# A minibinder against a bacterial SnoaL-like domain-containing protein

The binder covers a stretch of β-sheet and its bordering loops on the target, a bacterial SnoaL-like domain-containing protein. This surface mixes aliphatic side chains with histidines and a tyrosine, and carries charged residues around its edge. The binder has 64 residues and lays two helices across it.

Target sequence: MSSSEAALALGRTFHQALVSADWSGIRALLHDDATWTLPGDNTISGTADGADAVVERAQRIASYGLDFKLLHLLVSRENLALSLHNTARREDVVLDEHLATVCRLRDGKIASIETYLSDVPGMNAFFV

Starting binder sequence: SETDKQIKAADEMLSEYTKKYAARKQEMRESGEATEEEEESSRSNYQKMAGFLRGILRILRSLQ

Structure prediction before any mutation:
Amino acid sequence: MSSSEAALALGRTFHQALVSADWSGIRALLHDDATWTLPGDNTISGTADGADAVVERAQRIASYGLDFKLLHLLVSRENLALSLHNTARREDVVLDEHLATVCRLRDGKIASIETYLSDVPGMNAFFV
Amino acid sequence: SETDKQIKAADEMLSEYTKKYAARKQEMRESGEATEEEEESSRSNYQKMAGFLRGILRILRSLQ
């Protein structure tokens, strides 16, 4: 399996683990010192430092009842990008976010995650 | 080819994100909802993502 094919497979595994709430599956894809940075000022923003913190953030995001739809999967060099359409509804607040989660890979595992958002105010309003 | 698939995906991603960002930016201007900090964060985040995707496209297109 080429490194490009392995990275694409990793991206599909990451997404499936999110959808199925397979947190040990997420943890297995991370280096111990992995980080995750999200912009905004809300309950899930900032930098999660370390694999346990990354998993905890994923759990927190999922606890809001999100649907995680994978739209695109890109690989370039040591980067893997997931294009997601995340939706949720809470009373009269709607989340409808198109985002890119960019994972930097090292030795076949995720070393860092940076998520780029299309609607920072919408994320701030939903994640309270 | 895989290169062609990647180019199409990156193009679609960039188009989708640009349209979403532009629409929300216009909506925020009309309503006054977003703070100055939120507007700057949104601009910076969009610029970083667009730069990432354009970089990928530049590399992939050079392989055609």

Binder helix 1 runs from target L74 and H72 past H98 to the loop around D119. Helix 2 returns from target P121 over Y116 to S76. All structures and outcomes here come from computational prediction, and none has been measured in an experiment. Each mutant is made from and compared with the template, the best design up to that point.

## The two ends of the interface

The first mutant combines E12D and R24Y on helix 1. In the starting design, binder E12 rests against target H72, and binder R24 forms a salt bridge with target D119. Per the model, the pair probably impairs recognition of the target severely, and the template is unchanged. The mutant cannot be placed reliably, so its contacts are unknown. Tyrosine cannot supply the salt bridge and the shorter aspartate may not reach the histidine, but the two effects cannot be separated.

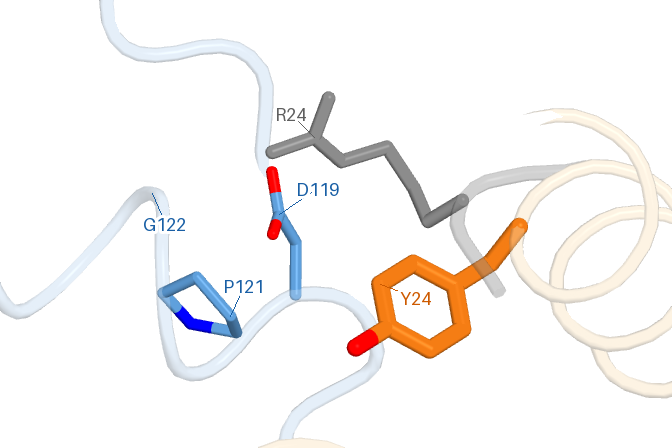
Binder R24Y near target D119, P121 and G122, with the old side chain in gray, the new one in orange and target residues in blue. Only one of the repeated predictions is pictured each time, with dashes for its possible hydrogen bonds; the discussion ignores those that don't recur across predictions.

I59Y lies near the end of helix 2, where the isoleucine only grazes target S76 and R77. The predicted verdict is that it stabilizes binding, and this mutant becomes the template. Binder Y59 lies against target R77, probably because its ring reaches farther and offers a flat face to the arginine. Helix 1 also gains contacts: binder E16 hydrogen-bonds to target H72, binder Y17 meets target Y116, and binder K20 forms a salt bridge with target D96.

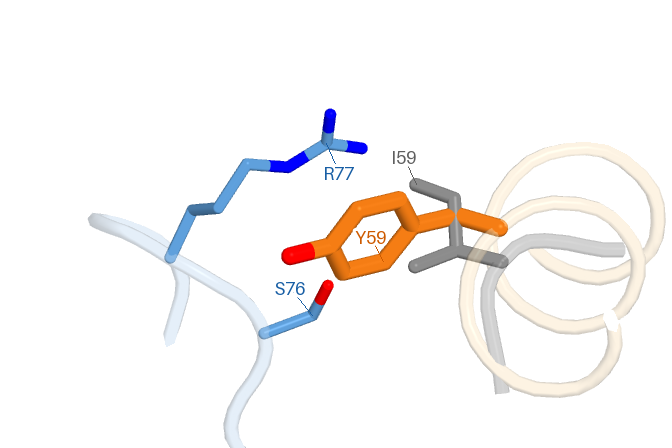
Binder I59Y beside target S76 and R77.

## Helix 1 along the sheet

Y17R replaces a binder tyrosine that covers target Y116, L117 and S118 and hydrogen-bonds to the L117 backbone. Introducing it is expected to lower binding to the target, so it is set aside. The arginine instead touches target H98 and hydrogen-bonds to S83 and the L99 backbone. Binder S42 gains a bond to the backbone of target V120, while binder M13 leaves target L74. The new bonds may not repay the cost of placing a charge on this partly nonpolar surface.

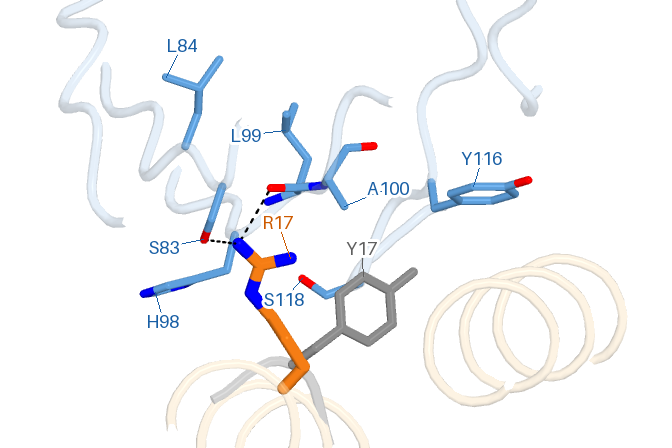
Binder Y17R among target S83, H98, L99, Y116 and S118.

A10K changes a binder alanine that sits against target L74. Under this replacement, the computed affinity moves sharply downward, and the template keeps its alanine. The model finds no dependable bound arrangement for the mutant. A long, charged side chain probably fits poorly where a methyl group lets the helix lie close to the leucine.

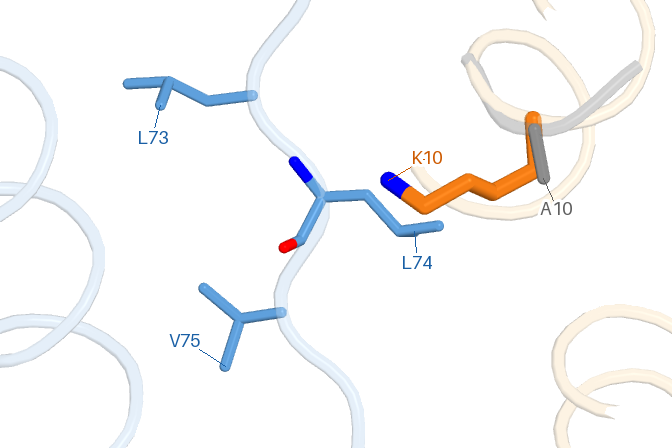
Binder A10K, laid onto the template's pose, near target L73, L74 and V75.

K20N shortens a binder lysine that pairs with target D96, hydrogen-bonds to its backbone, and touches target H98 and S118. Per the model, it probably impairs recognition of the target, and it is not kept. The asparagine contacts only target H98, to which it hydrogen-bonds. Binder R24 takes over the bond to the target D96 backbone, and binder A34 loses contact with target P121. The loss of lysine's reach and positive charge is the likely cost.

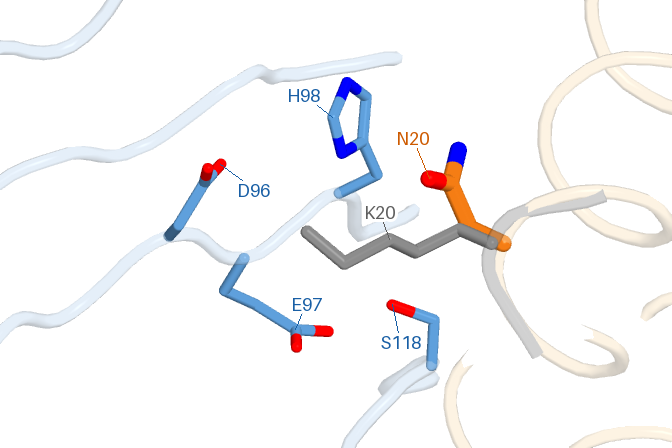
Binder K20N with target D96, E97, H98 and S118.

## Target Y116 and the adjoining loop

K48I alters a helix 2 lysine that lies along target Y116. The modelled verdict is strongly destabilizing for binding, so the lysine stays. Isoleucine still touches the tyrosine, but binder Q6 and A34 part from target L74 and P121, respectively, and binder K20 loses its salt bridge. These scattered losses suggest that the short, branched side chain changes how the whole binder sits.

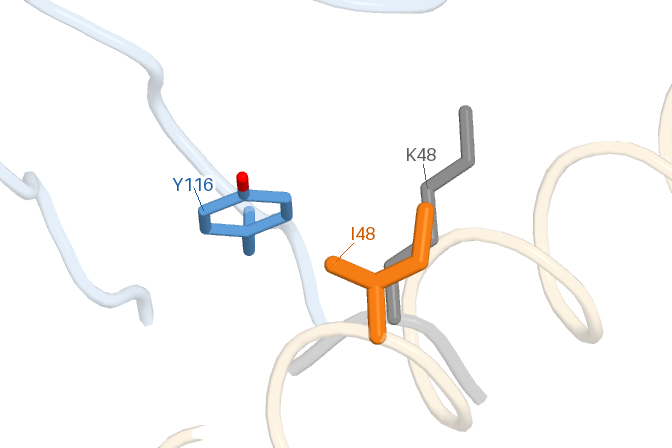
Binder K48I beside target Y116.

The next mutant carries Y17M on helix 1 and S42N on helix 2. Binder Y17 spans target Y116 to S118, whereas binder S42 hardly reaches target V120 and P121. Introducing both is predicted to raise binding to the target, and both enter the template. The methionine settles among target H98, L99, A100, L117 and S118. The asparagine meets target D119, V120 and P121 and hydrogen-bonds to the V120 backbone, although binder M49 loses target A100. A flexible nonpolar chain plausibly suits the sheet and an amide the loop backbone, but neither can be credited alone.

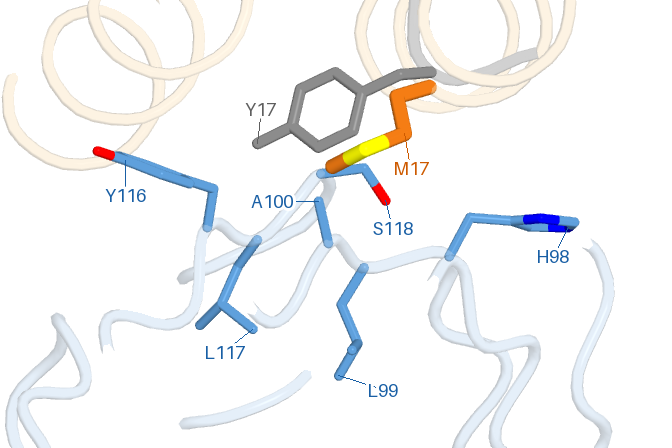
Binder Y17M among target H98, L99, A100, L117 and S118.

E38Y replaces a helix 2 glutamate that touches target P121 and hydrogen-bonds to target N124. Under E38Y, predicted affinity falls steeply, and the template stands. The tyrosine keeps the proline contact without the hydrogen bond. Binder N42 no longer fits against target D119 and V120, and binder M17 loses target A100. The rigid ring may push the neighboring part of the helix off the loop.

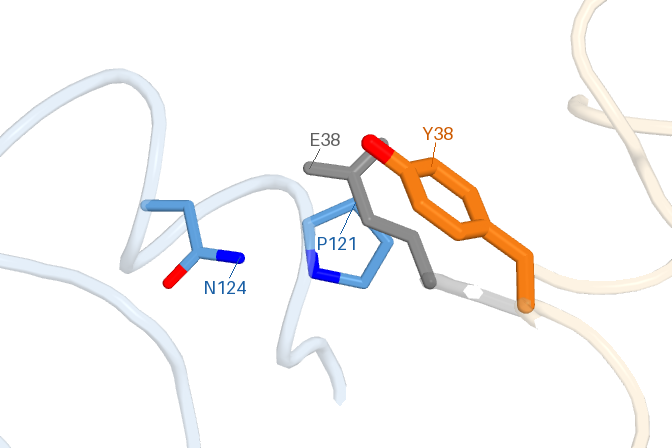
Binder E38Y near target P121 and N124.

N45Q lengthens a helix 2 asparagine that contacts target P39, Y116 and L117 and hydrogen-bonds to the L117 backbone. Per the model, it probably enhances recognition of the target, and it is carried forward. The glutamine retains the backbone bond and the contact with target P39. Binder Q6 gains a bond to the target L73 backbone, and binder M13 and S41 reach target A100 and V120, respectively, while binder M17 gives up target A100, L117 and S118. The extra methylene may let the helices settle better while the amide stays anchored.

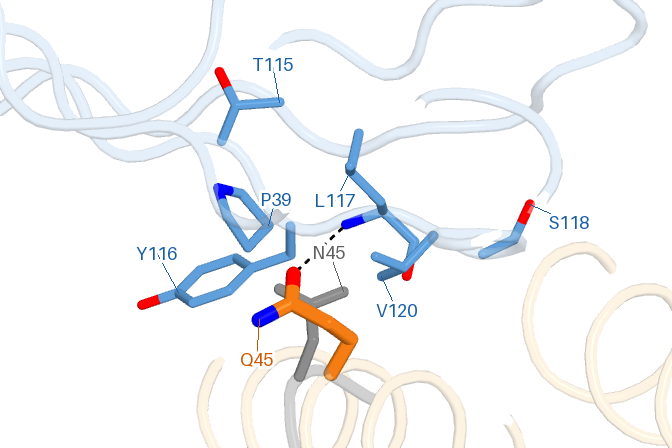
Binder N45Q with target P39, Y116, L117 and V120.

## Around target H72 and D119

M13N and E16N come together on helix 1. Binder M13 spreads over target H72, L74, S83 and A100, and binder E16 hydrogen-bonds to that same histidine. The computed verdict on the pair is strongly destabilizing, and neither is kept. Binder N13 touches target H72 and bonds to S83 but misses L74 and A100, while binder N16 makes no lasting contact. Binder M49 and I56 pick up target A100 and L74, respectively, evidently without compensating. The lost nonpolar bulk, the lost histidine bond or both may be responsible.

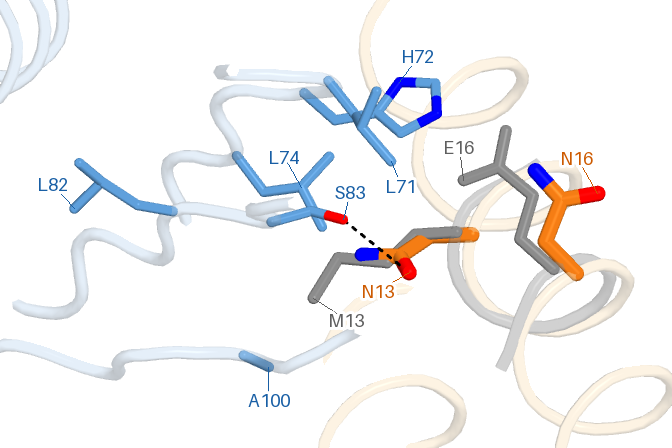
Binder M13N and E16N near target H72, L74, S83 and A100.

N42D puts a charge on the binder side chain that touches target D119 and hydrogen-bonds to the target V120 backbone. Introducing it is predicted to lower binding, so the asparagine remains. Aspartate preserves both contacts but brings its carboxylate close to that of target D119. Because the shape hardly changes, charge repulsion is the likely explanation.

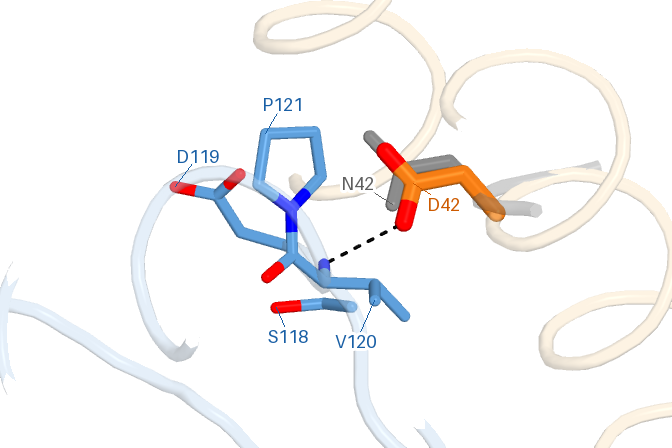
Binder N42D beside target S118, D119, V120 and P121.

## Target L74 and the margins of the site

A10V and E38R change binder residues that rest on target L74 and P121, respectively. Under the pair, modelled affinity barely moves, and the template is retained. Each new side chain keeps its predecessor's partner. Valine is compact and nonpolar, which may explain why it is tolerated where lysine is not. Binder position 38 apparently needs no negative charge in this template, which already lacks the bond to target N124, and a flexible arginine may adapt where tyrosine cannot.

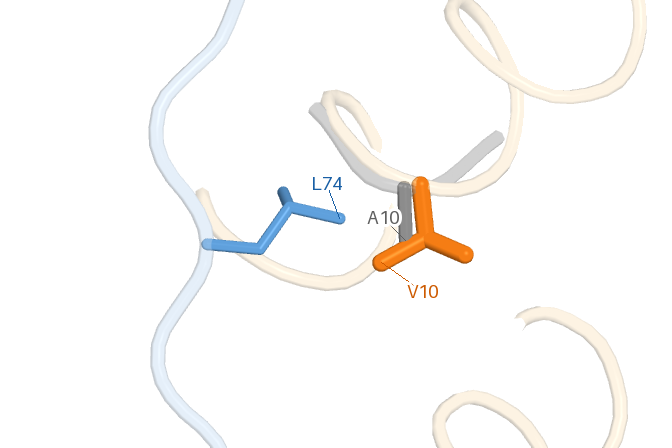
Binder A10V against target L74.

E2R reverses a charge at the start of helix 1, where the glutamate just brushes target L8. Per the model, it probably leaves recognition of the target intact, and it is not adopted. The arginine forms a salt bridge with target E5, while binder Q6 loses its bond to the target L73 backbone. These changes may cancel, or an ion pair at the rim may simply contribute little.

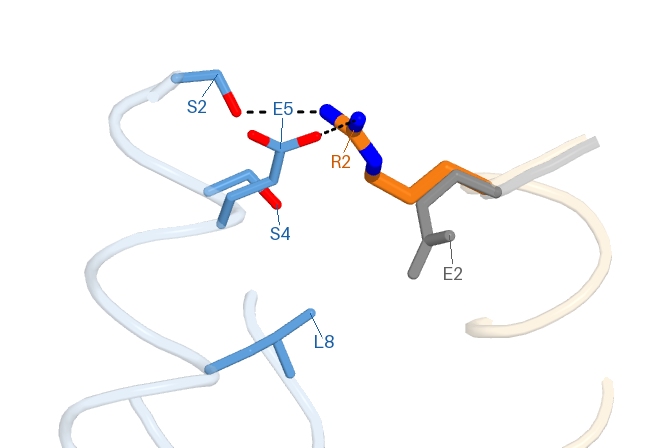
Binder E2R near target S2, S4, E5 and L8.

I56L and Y59R lie toward the end of helix 2, where binder I56 touches target S76 and binder Y59 touches target R77. The predicted verdict is neutral for binding, leaving the template as it is. The leucine reaches target L74 as well as S76. The arginine hydrogen-bonds to target S76 and lies against R77 despite their like charges. Binder K20 regains its salt bridge, and binder M13 loses target L74. The added contacts may offset the repulsion.

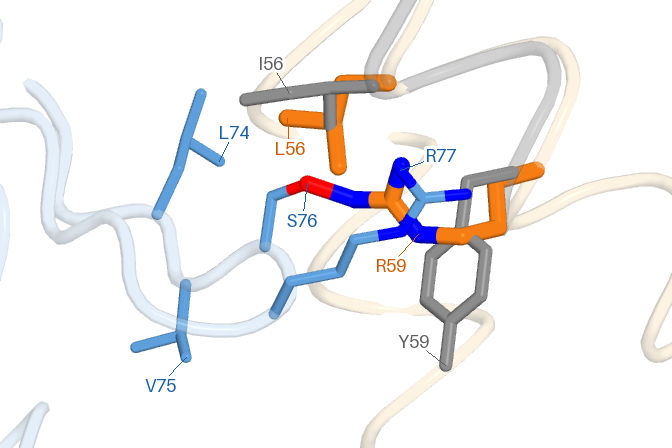
Binder I56L and Y59R with target L74, V75, S76 and R77.

## The middle of helix 2

E16Q on helix 1 is paired with Q45W on helix 2. Binder E16 hydrogen-bonds to target H72, while binder Q45 touches target P39 and bonds to the L117 backbone. Introducing the pair is expected to lower binding greatly, and it is discarded. The tryptophan contacts target P39 and Y116 without the backbone bond. Binder Q16 shifts to target H98, and binder E12 takes over the bond to target H72. Binder E38, S41 and N42 all lose contacts with target residues D119 to P121. This suggests that the bulky indole displaces helix 2, although E16Q may contribute.

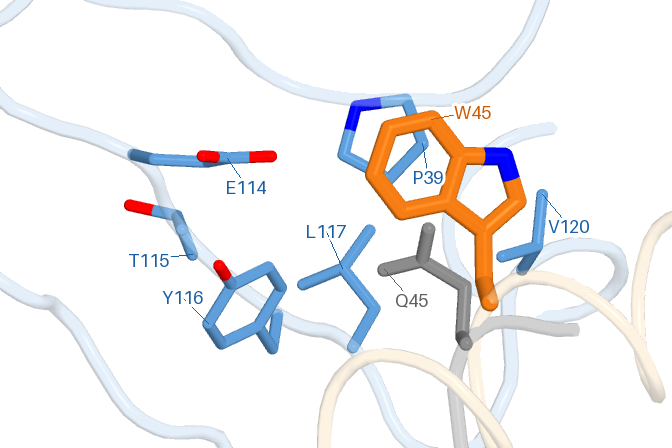
Binder Q45W among target P39, Y116, L117 and V120.

F52Q removes a binder ring that covers target N79, A81 and V102. Under this replacement, computed affinity stays about level, and the template keeps phenylalanine. The glutamine turns to target Y116. Binder K20, I56 and Y59 gain contacts with target H98, L74 and S76, respectively, while binder M13 loses target L74. These adjustments may make up for the ring, which seems less important than its contacts imply.

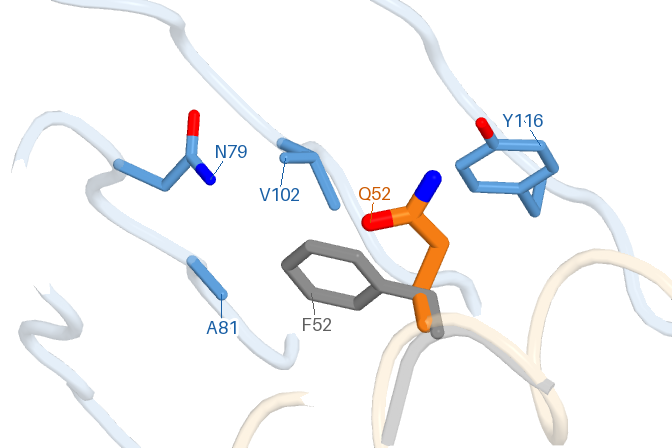
Binder F52Q near target N79, A81, V102 and Y116.

S41M enlarges a binder serine that touches target V120. Per the model, recognition of the target probably remains intact, and the template does not change. The methionine meets the same valine, and binder K20 gains contact with target H98. The longer side chain finds no new partner, which may be why it adds little.

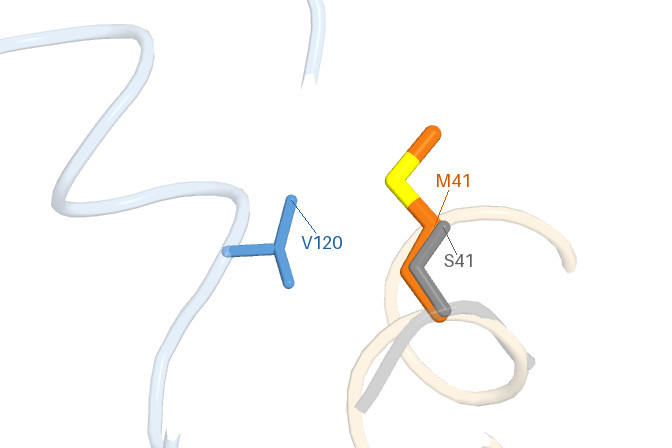
Binder S41M beside target V120.

## The interface as a whole

The best design is the template reached with N45Q. It carries Y17M, S42N, N45Q and I59Y, has a confidently modelled interface, and is predicted to bind far better than the starting design.

Final binder sequence: SETDKQIKAADEMLSEMTKKYAARKQEMRESGEATEEEEESNRSQYQKMAGFLRGILRYLRSLQ

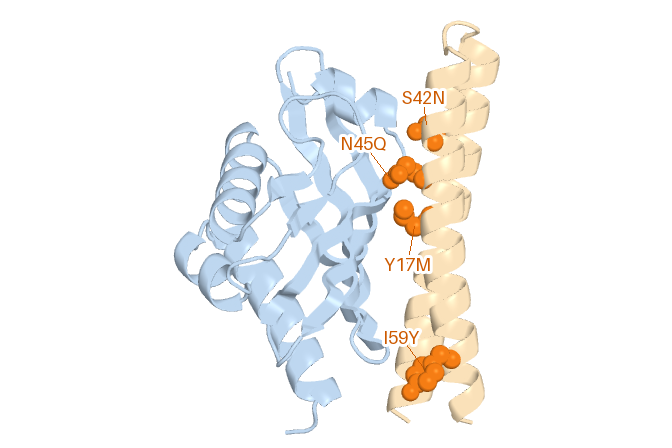
The final complex, with the target in pale blue, the binder in pale orange and the side chains that differ from the start as orange spheres.

On helix 1, the predictions favor nonpolar side chains over the target's sheet: a compact one at binder position 10 against target L74, and methionines at positions 13 and 17. They also favor charged partners alongside these, with binder E16 at target H72, binder K20 at target D96 and binder R24 at target D119. Support for the methionines and for binder E16 and R24 comes only from paired replacements.

On helix 2, the predictions favor neutral amides that reach the target's backbone, with binder N42 at target V120 and binder Q45 at target L117. They prefer binder K48 along target Y116, a flexible side chain at binder position 38, and a long one such as tyrosine at position 59 against target R77. Binder positions 2, 41, 52 and 56 tolerate the replacements tried. The changes to avoid in the binder are a long positive side chain at 10 or 17, a short neutral one at 20, an aromatic ring at 38 and possibly 45, a negative charge at 42, and isoleucine at 48.